User: The target is a YCII-related domain-containing protein from unclassified Chloroflexota.

Target sequence: MKYMLLLCDADATAYENMPKAEMDKAYARIGQWWGEKQQKGVIAEGAQLQGPDKATTVKAKNGRPVITDGPFIETKEAIGGYAIVNAADLDAAIGVAKEWVSMLPDALVEVRPLVAREQ

Starting minibinder: HSKKKKKKKARRKRAEMIAAMFVESAWQLLDEALGDLEGLEKVEKQVEKYMESVRRMMEENPGDEELRSYYNQLFGVQFYVNTRINRLRARQ

Reply: All structures and binding outcomes here are computer predictions, not measurements.

User: What do p.Ser53Ala, p.Tyr80Met and p.Arg87Lys do to the binder?

Reply: Together they are predicted to be highly deleterious, leaving no reliable pose. In the starting binder's third helix, Tyr80 rests against target Met23 and Tyr27, while Arg87 forms salt bridges with target Asp9 and Asp106. Ser53, in the second helix, has no lasting contact. Losing the aromatic ring may matter, but the effects cannot be separated.

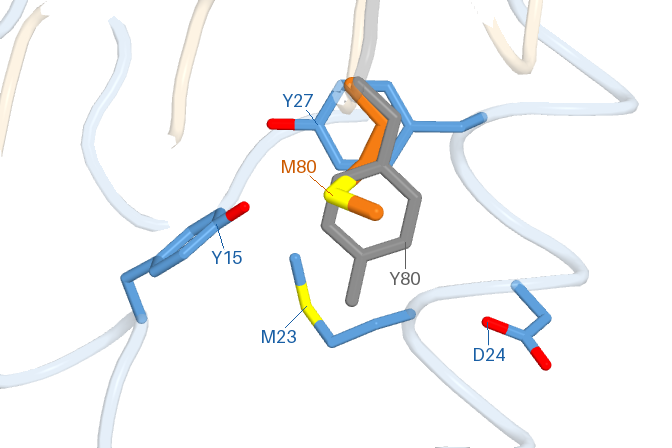
Close-up of p.Tyr80Met, overlaid on the earlier pose, with the old side chain gray, the new one orange, and target residues including Met23 and Tyr27 blue. Dashes in these pictures mark polar contacts in a single prediction; the discussion ignores those that don't recur across predictions.

User: What about p.Lys42Glu, p.Phe79Trp and p.Arg87Lys?

Reply: The modelled interface improves, and this variant becomes the running best. Binder Phe79, in the third helix, lay against target Tyr27, Ile30, Gln48 and Trp100. Tryptophan gives up Ile30 but adds target Leu7, Trp34, Ala47 and Gly81, keeping the backbone hydrogen bond to Gln48. The larger ring plausibly fills this mostly hydrophobic pocket between helices and strands better, though it is not tested alone. Binder Glu42 stays off the interface, and Lys87 loses arginine's salt bridges, touching only target Tyr15.

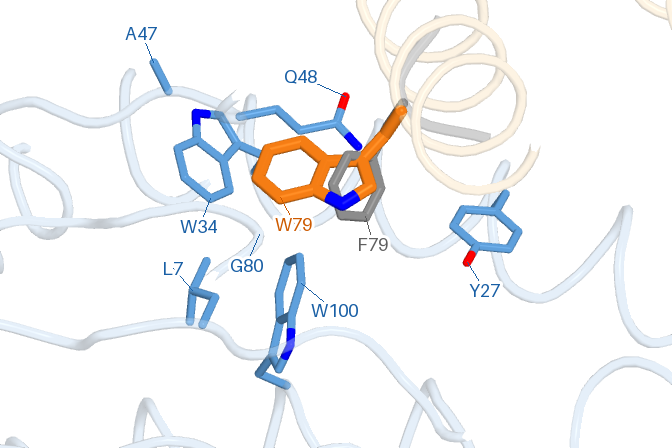
Close-up of p.Phe79Trp with target Leu7, Tyr27, Trp34, Ala47, Gln48 and Trp100.

User: How do p.Trp79Asn, p.Tyr80Val and p.Asn86Leu fare?

Reply: They bring a large predicted loss, with no dependable placement of the binder. Small, polar asparagine probably leaves the tryptophan's pocket empty, and valine has little of tyrosine's reach toward target Met23 and Tyr27. Leucine's side chain also cannot replace the hydrogen bond from binder Asn86 to the backbone of target Gly51, in a loop.

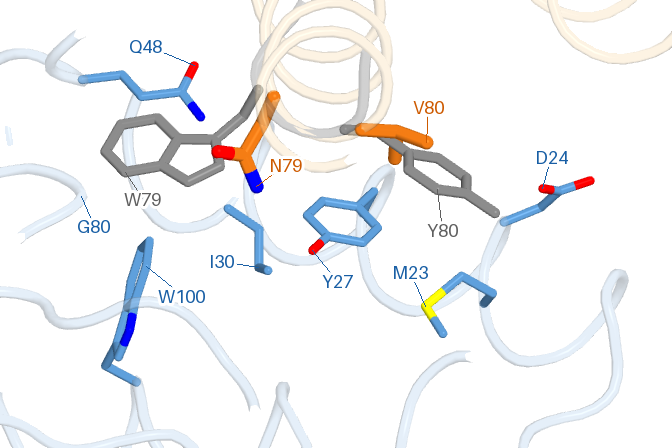
Close-up of p.Trp79Asn and p.Tyr80Val, overlaid on the earlier pose, with target Met23, Tyr27, Gln48 and Trp100.

User: And p.Trp79Phe with p.Asn82Glu and p.Lys87Ala?

Reply: These are expected to hurt badly, and no convincing complex emerges. The starting design docked with Phe79, so that reversal is unlikely to be the whole explanation. Glutamate puts a charge where binder Asn82 grazed target Gln48, and alanine removes the long side chain lying against target Tyr15.

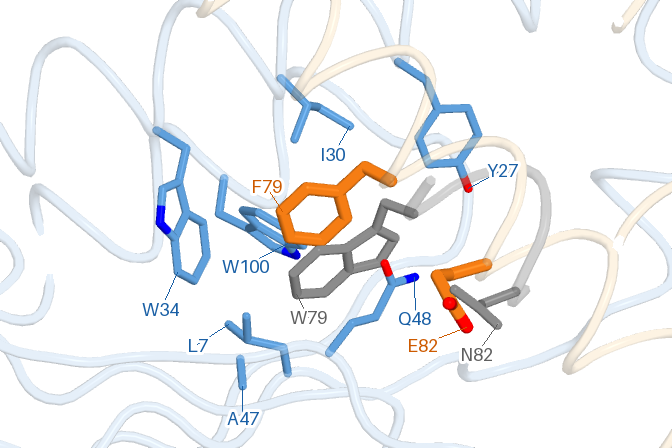
Close-up of p.Trp79Phe and p.Asn82Glu with target Tyr27, Trp34, Gln48 and Trp100.

User: What happens with p.Gly76Asn, p.Tyr80Phe and p.Asn86Lys?

Reply: The modelled interface deteriorates sharply, and the pose becomes uncertain. Binder Gly76, in the third helix, just brushes Tyr27 and Gly31 on a target helix, so a side chain there may have no room. The binder also loses the Tyr80 hydroxyl and the Asn86 amide that bonded to target Gly51.

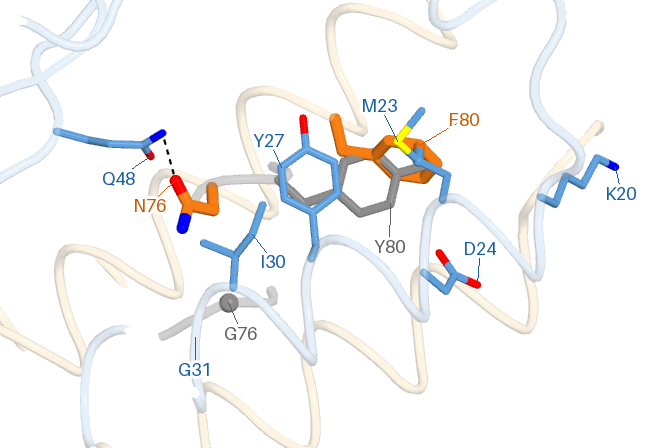
Close-up of p.Tyr80Phe and p.Gly76Asn with target Met23, Asp24, Tyr27 and Gly31.

User: What does p.Arg84Leu do alone?

Reply: It is predicted to be beneficial and is carried into the running best. Arg84, in the binder's third helix, leaned on target Tyr15, which leucine only skims. Meanwhile, binder Tyr80 gains a hydrogen bond to target Asp24, and Trp79 loses touch with target Gly81. The benefit may be indirect, with the shorter, uncharged side chain letting its neighbors settle differently.

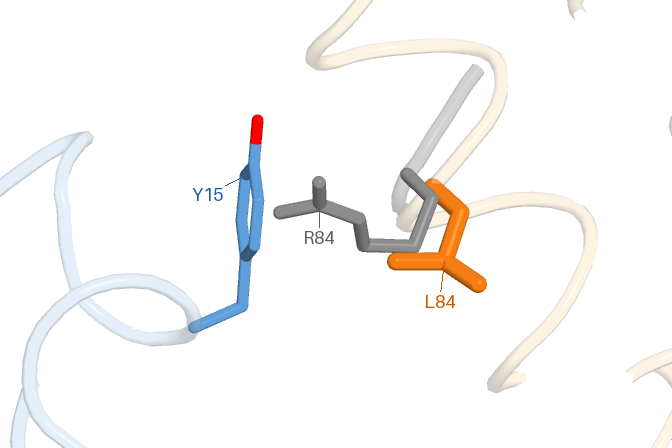
Close-up of p.Arg84Leu with target Tyr15.

User: And p.Arg91Asn, near the binder's C-terminus?

Reply: This is predicted to be neutral, so the running best keeps arginine. Its salt bridge with target Glu16 disappears, and asparagine finds no steady partner. That suggests this peripheral charge pair contributes little, as is common for exposed salt bridges.

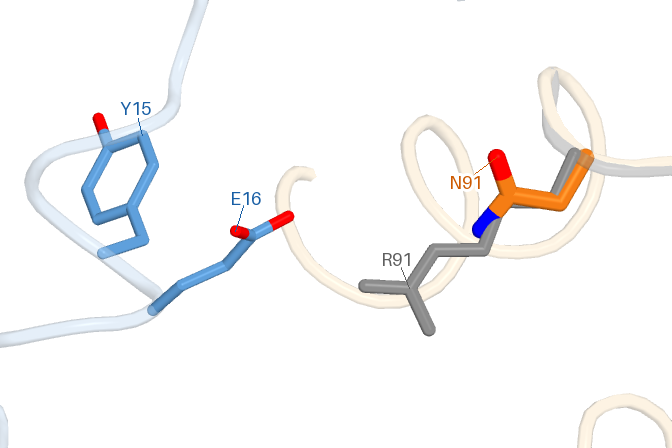
Close-up of p.Arg91Asn with target Tyr15 and Glu16.

User: How about p.Trp27Glu, p.Phe75Gln and p.Tyr80Phe?

Reply: The result is a large predicted loss. Binder Trp27, in the first helix, covered target Asp24 and Ala28, whereas glutamate meets target Tyr27. Binder Phe75 packed against target Trp34, which glutamine merely grazes. Phe80 keeps target Met23 and Tyr27 but has no hydroxyl for Asp24. Binder Trp79 also slips away from target Tyr27 and Ala47, so the damage may extend into the pocket.

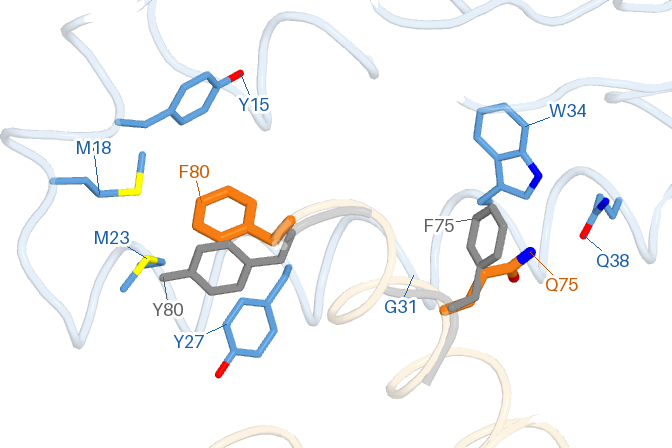
Close-up of p.Tyr80Phe and p.Phe75Gln with target Met23, Tyr27 and Trp34.

User: What comes of p.Gln73Thr, p.Val77Ile and p.Arg91Lys?

Reply: They are predicted to be helpful, and all three join the running best. In the binder's third helix, Gln73 hardly reached target Gln32, but threonine hydrogen-bonds to it, alongside binder Ser69 and Asn72. Ile77, like valine, makes no lasting target contact, and Lys91 preserves the salt bridge to target Glu16. The new hydrogen bond is a plausible cause, though no variant isolates it.

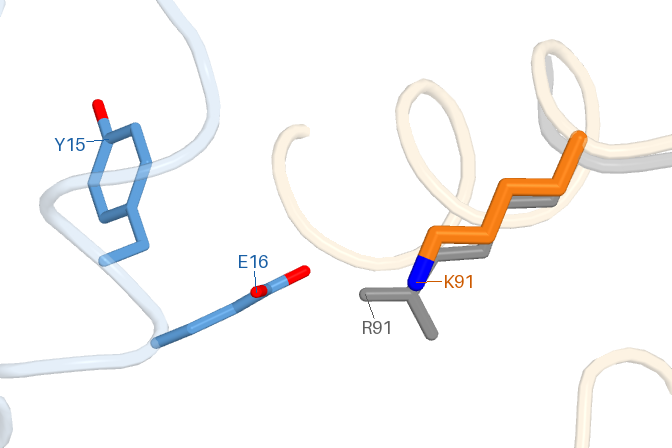
Close-up of p.Arg91Lys with target Tyr15 and Glu16.

User: What is the effect of p.Gly76Pro?

Reply: This single substitution is predicted to be very harmful, and the binder has no credible pose. Proline adds bulk where glycine sat close to target Tyr27 and Gly31, and it lacks the backbone NH that a helix needs. Crowding, a distorted helix or both could be responsible.

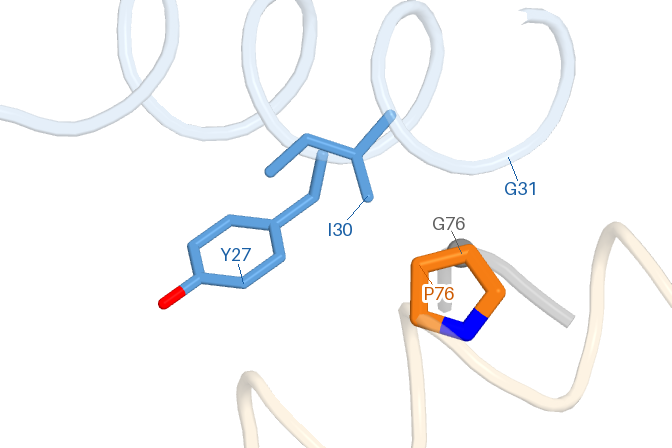
Close-up of p.Gly76Pro with target Tyr27, Ile30 and Gly31.

User: And p.Asn72Val, p.Gly76Ala and p.Arg89Pro?

Reply: A steep loss is predicted, again without a trustworthy pose. Valine cannot reproduce binder Asn72's hydrogen bond to target Gln32, and even alanine's methyl may crowd target Gly31. Proline replaces an arginine resting on target Asp53 and could unsettle the end of the binder's helix.

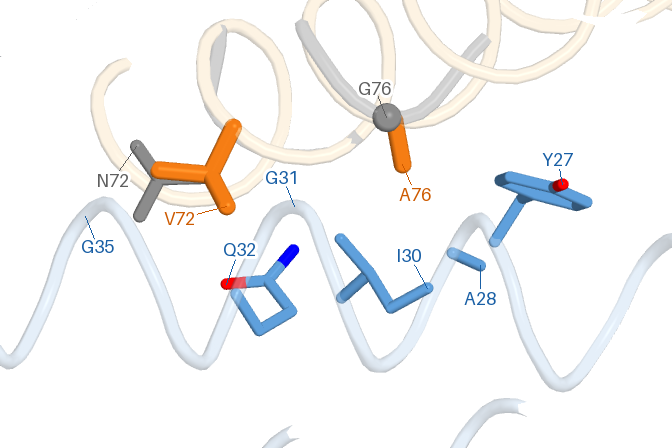
Close-up of p.Asn72Val and p.Gly76Ala, overlaid on the earlier pose, with target Tyr27, Gly31 and Gln32.

User: What about p.Asp31Met, p.Arg68Leu and p.Lys91Tyr?

Reply: The modelled interface deteriorates greatly. In the binder's first helix, Met31 still touches target Lys20 but loses aspartate's salt bridge. Leu68 drops arginine's contact with target Gln39, and Tyr91 loses the pairing with target Glu16. Binder Asn72 also stops hydrogen-bonding to target Gln32. Since giving up Glu16 was harmless earlier, the other changes are likelier causes.

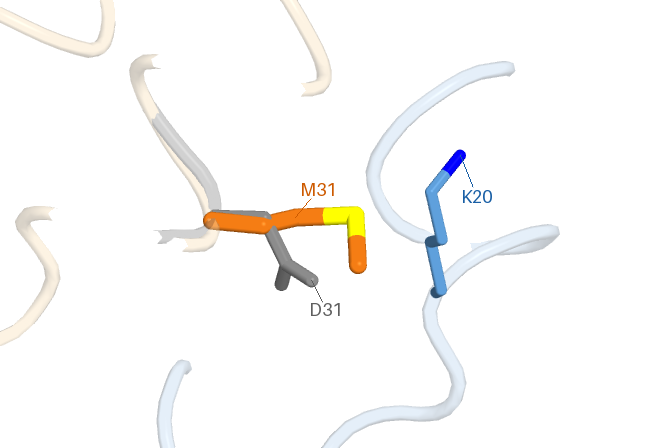
Close-up of p.Asp31Met with target Lys20, the old binder overlaid on the new pose.

User: How do p.Phe75Tyr, p.Gly76Ser and p.Arg89Ala turn out?

Reply: They are expected to hurt severely, and the binder's position is unresolved. Tyrosine adds a hydroxyl to the ring lying against target Trp34, serine adds bulk near target Gly31, and alanine shortens the side chain touching target Asp53. Every replacement of binder Gly76 so far has come without a reliable pose, which points to a tight fit there.

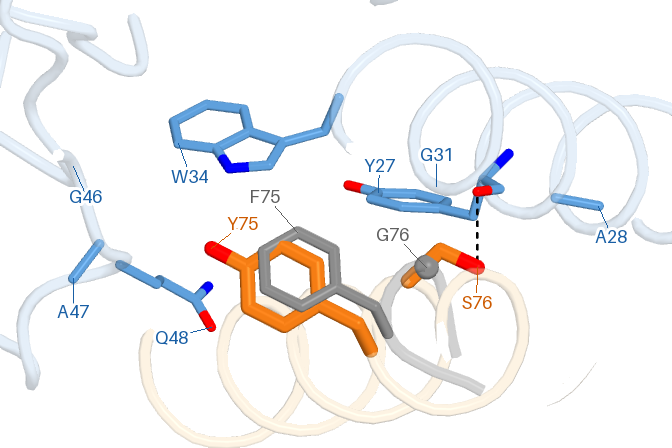
Close-up of p.Phe75Tyr and p.Gly76Ser with target Tyr27, Gly31 and Trp34.

User: And p.Asn86Arg by itself?

Reply: It is predicted to be harmless but no gain, so the running best retains Asn86. Arginine gives up the hydrogen bond to the backbone of target Gly51, lies against Gly51 and Pro52, and forms a salt bridge with target Asp9. One polar interaction apparently compensates for the other.

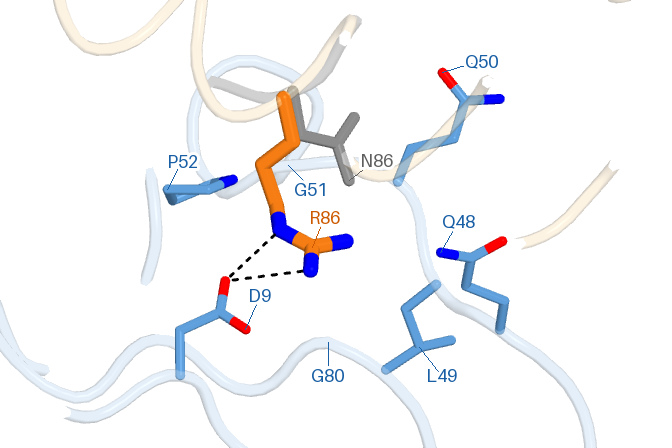
Close-up of p.Asn86Arg with target Asp9, Gly51 and Pro52.

User: What do p.Asn72Leu, p.Phe75Ile and p.Asn82Leu do?

Reply: The combination is predicted to be strongly deleterious. Binder Leu72 touches target Gln32 and Gly35 but cannot make asparagine's hydrogen bond, and Ile75 loses phenylalanine's contact with target Trp34. Leu82 presses on target Gln48, while binder Thr83 loses its hydrogen bond to that residue. New polar contacts from binder Arg68 and Arg89 seem insufficient to compensate.

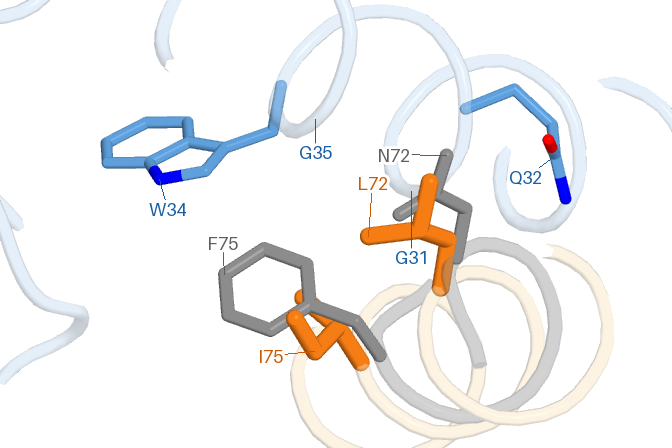
Close-up of p.Asn72Leu and p.Phe75Ile with target Gln32, Trp34 and Gly35.

User: And p.Asn72Lys, p.Gly76Met and p.Lys87Glu?

Reply: They give a large predicted loss and no well-defined complex. Lysine replaces the amide bonded to target Gln32, and methionine needs space near target Tyr27 and Gly31 that is probably unavailable. Glutamate reverses the charge beside target Tyr15, where nearby target Asp9 and Asp106 may repel it.

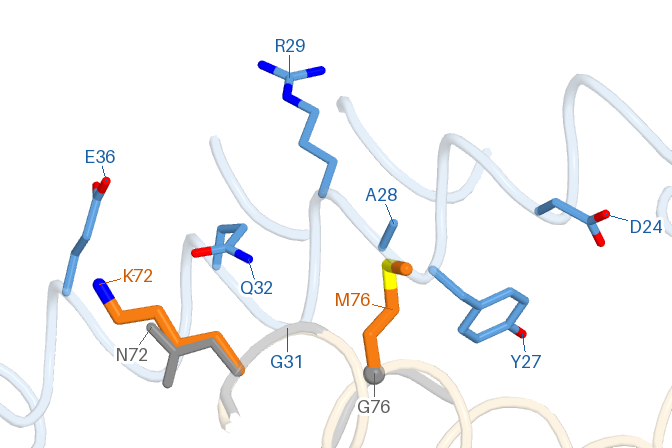
Close-up of p.Asn72Lys and p.Gly76Met, overlaid on the earlier pose, with target Tyr27, Gly31 and Gln32.

User: Which design comes out best overall?

Reply: It carries p.Lys42Glu, p.Gln73Thr, p.Val77Ile, p.Phe79Trp, p.Arg84Leu, p.Arg87Lys and p.Arg91Lys. Its interface is confidently modelled and represents a large predicted gain over the start.

Final sequence: HSKKKKKKKARRKRAEMIAAMFVESAWQLLDEALGDLEGLEEVEKQVEKYMESVRRMMEENPGDEELRSYYNTLFGIQWYVNTLINKLRAKQ

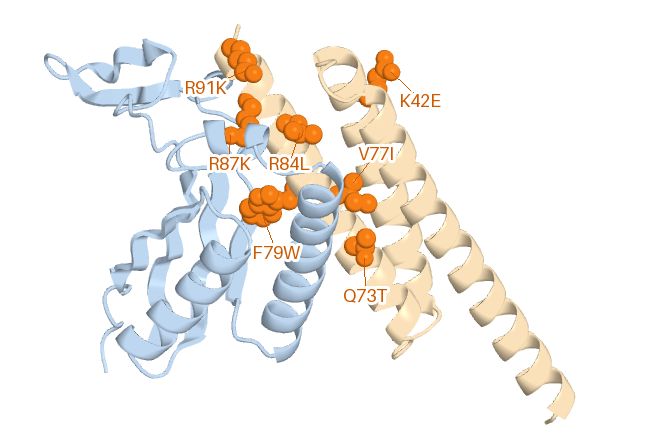
The whole final complex, with the target pale blue, the binder pale orange, and side chains that differ from the start as orange spheres.

User: What does this target want from a binder?

Reply: The predictions favor an interface carried by the binder's third helix, with aromatic side chains at its center. Trp79 fills the pocket lined by target Leu7, Tyr27, Trp34 and Trp100, Phe75 meets target Trp34, and Tyr80 covers target Met23 and Tyr27 while bonding to Asp24. They also favor glycine at binder position 76, facing target Gly31, and leucine over arginine at 84.

Around that core, the models favor small polar residues: binder Ser69, Asn72 and Thr73 for target Gln32, and Thr83 for target Gln48. From the first helix, binder Asp31 pairs with target Lys20. Binder position 86 accepts asparagine or arginine, and the salt bridge from 91 appears dispensable.

The predictions argue against proline and probably any side chain at binder position 76, against shrinking the aromatics, and against trading hydrogen-bonding groups for hydrophobic ones. Most of these warnings come from combined substitutions, so each position's share remains uncertain.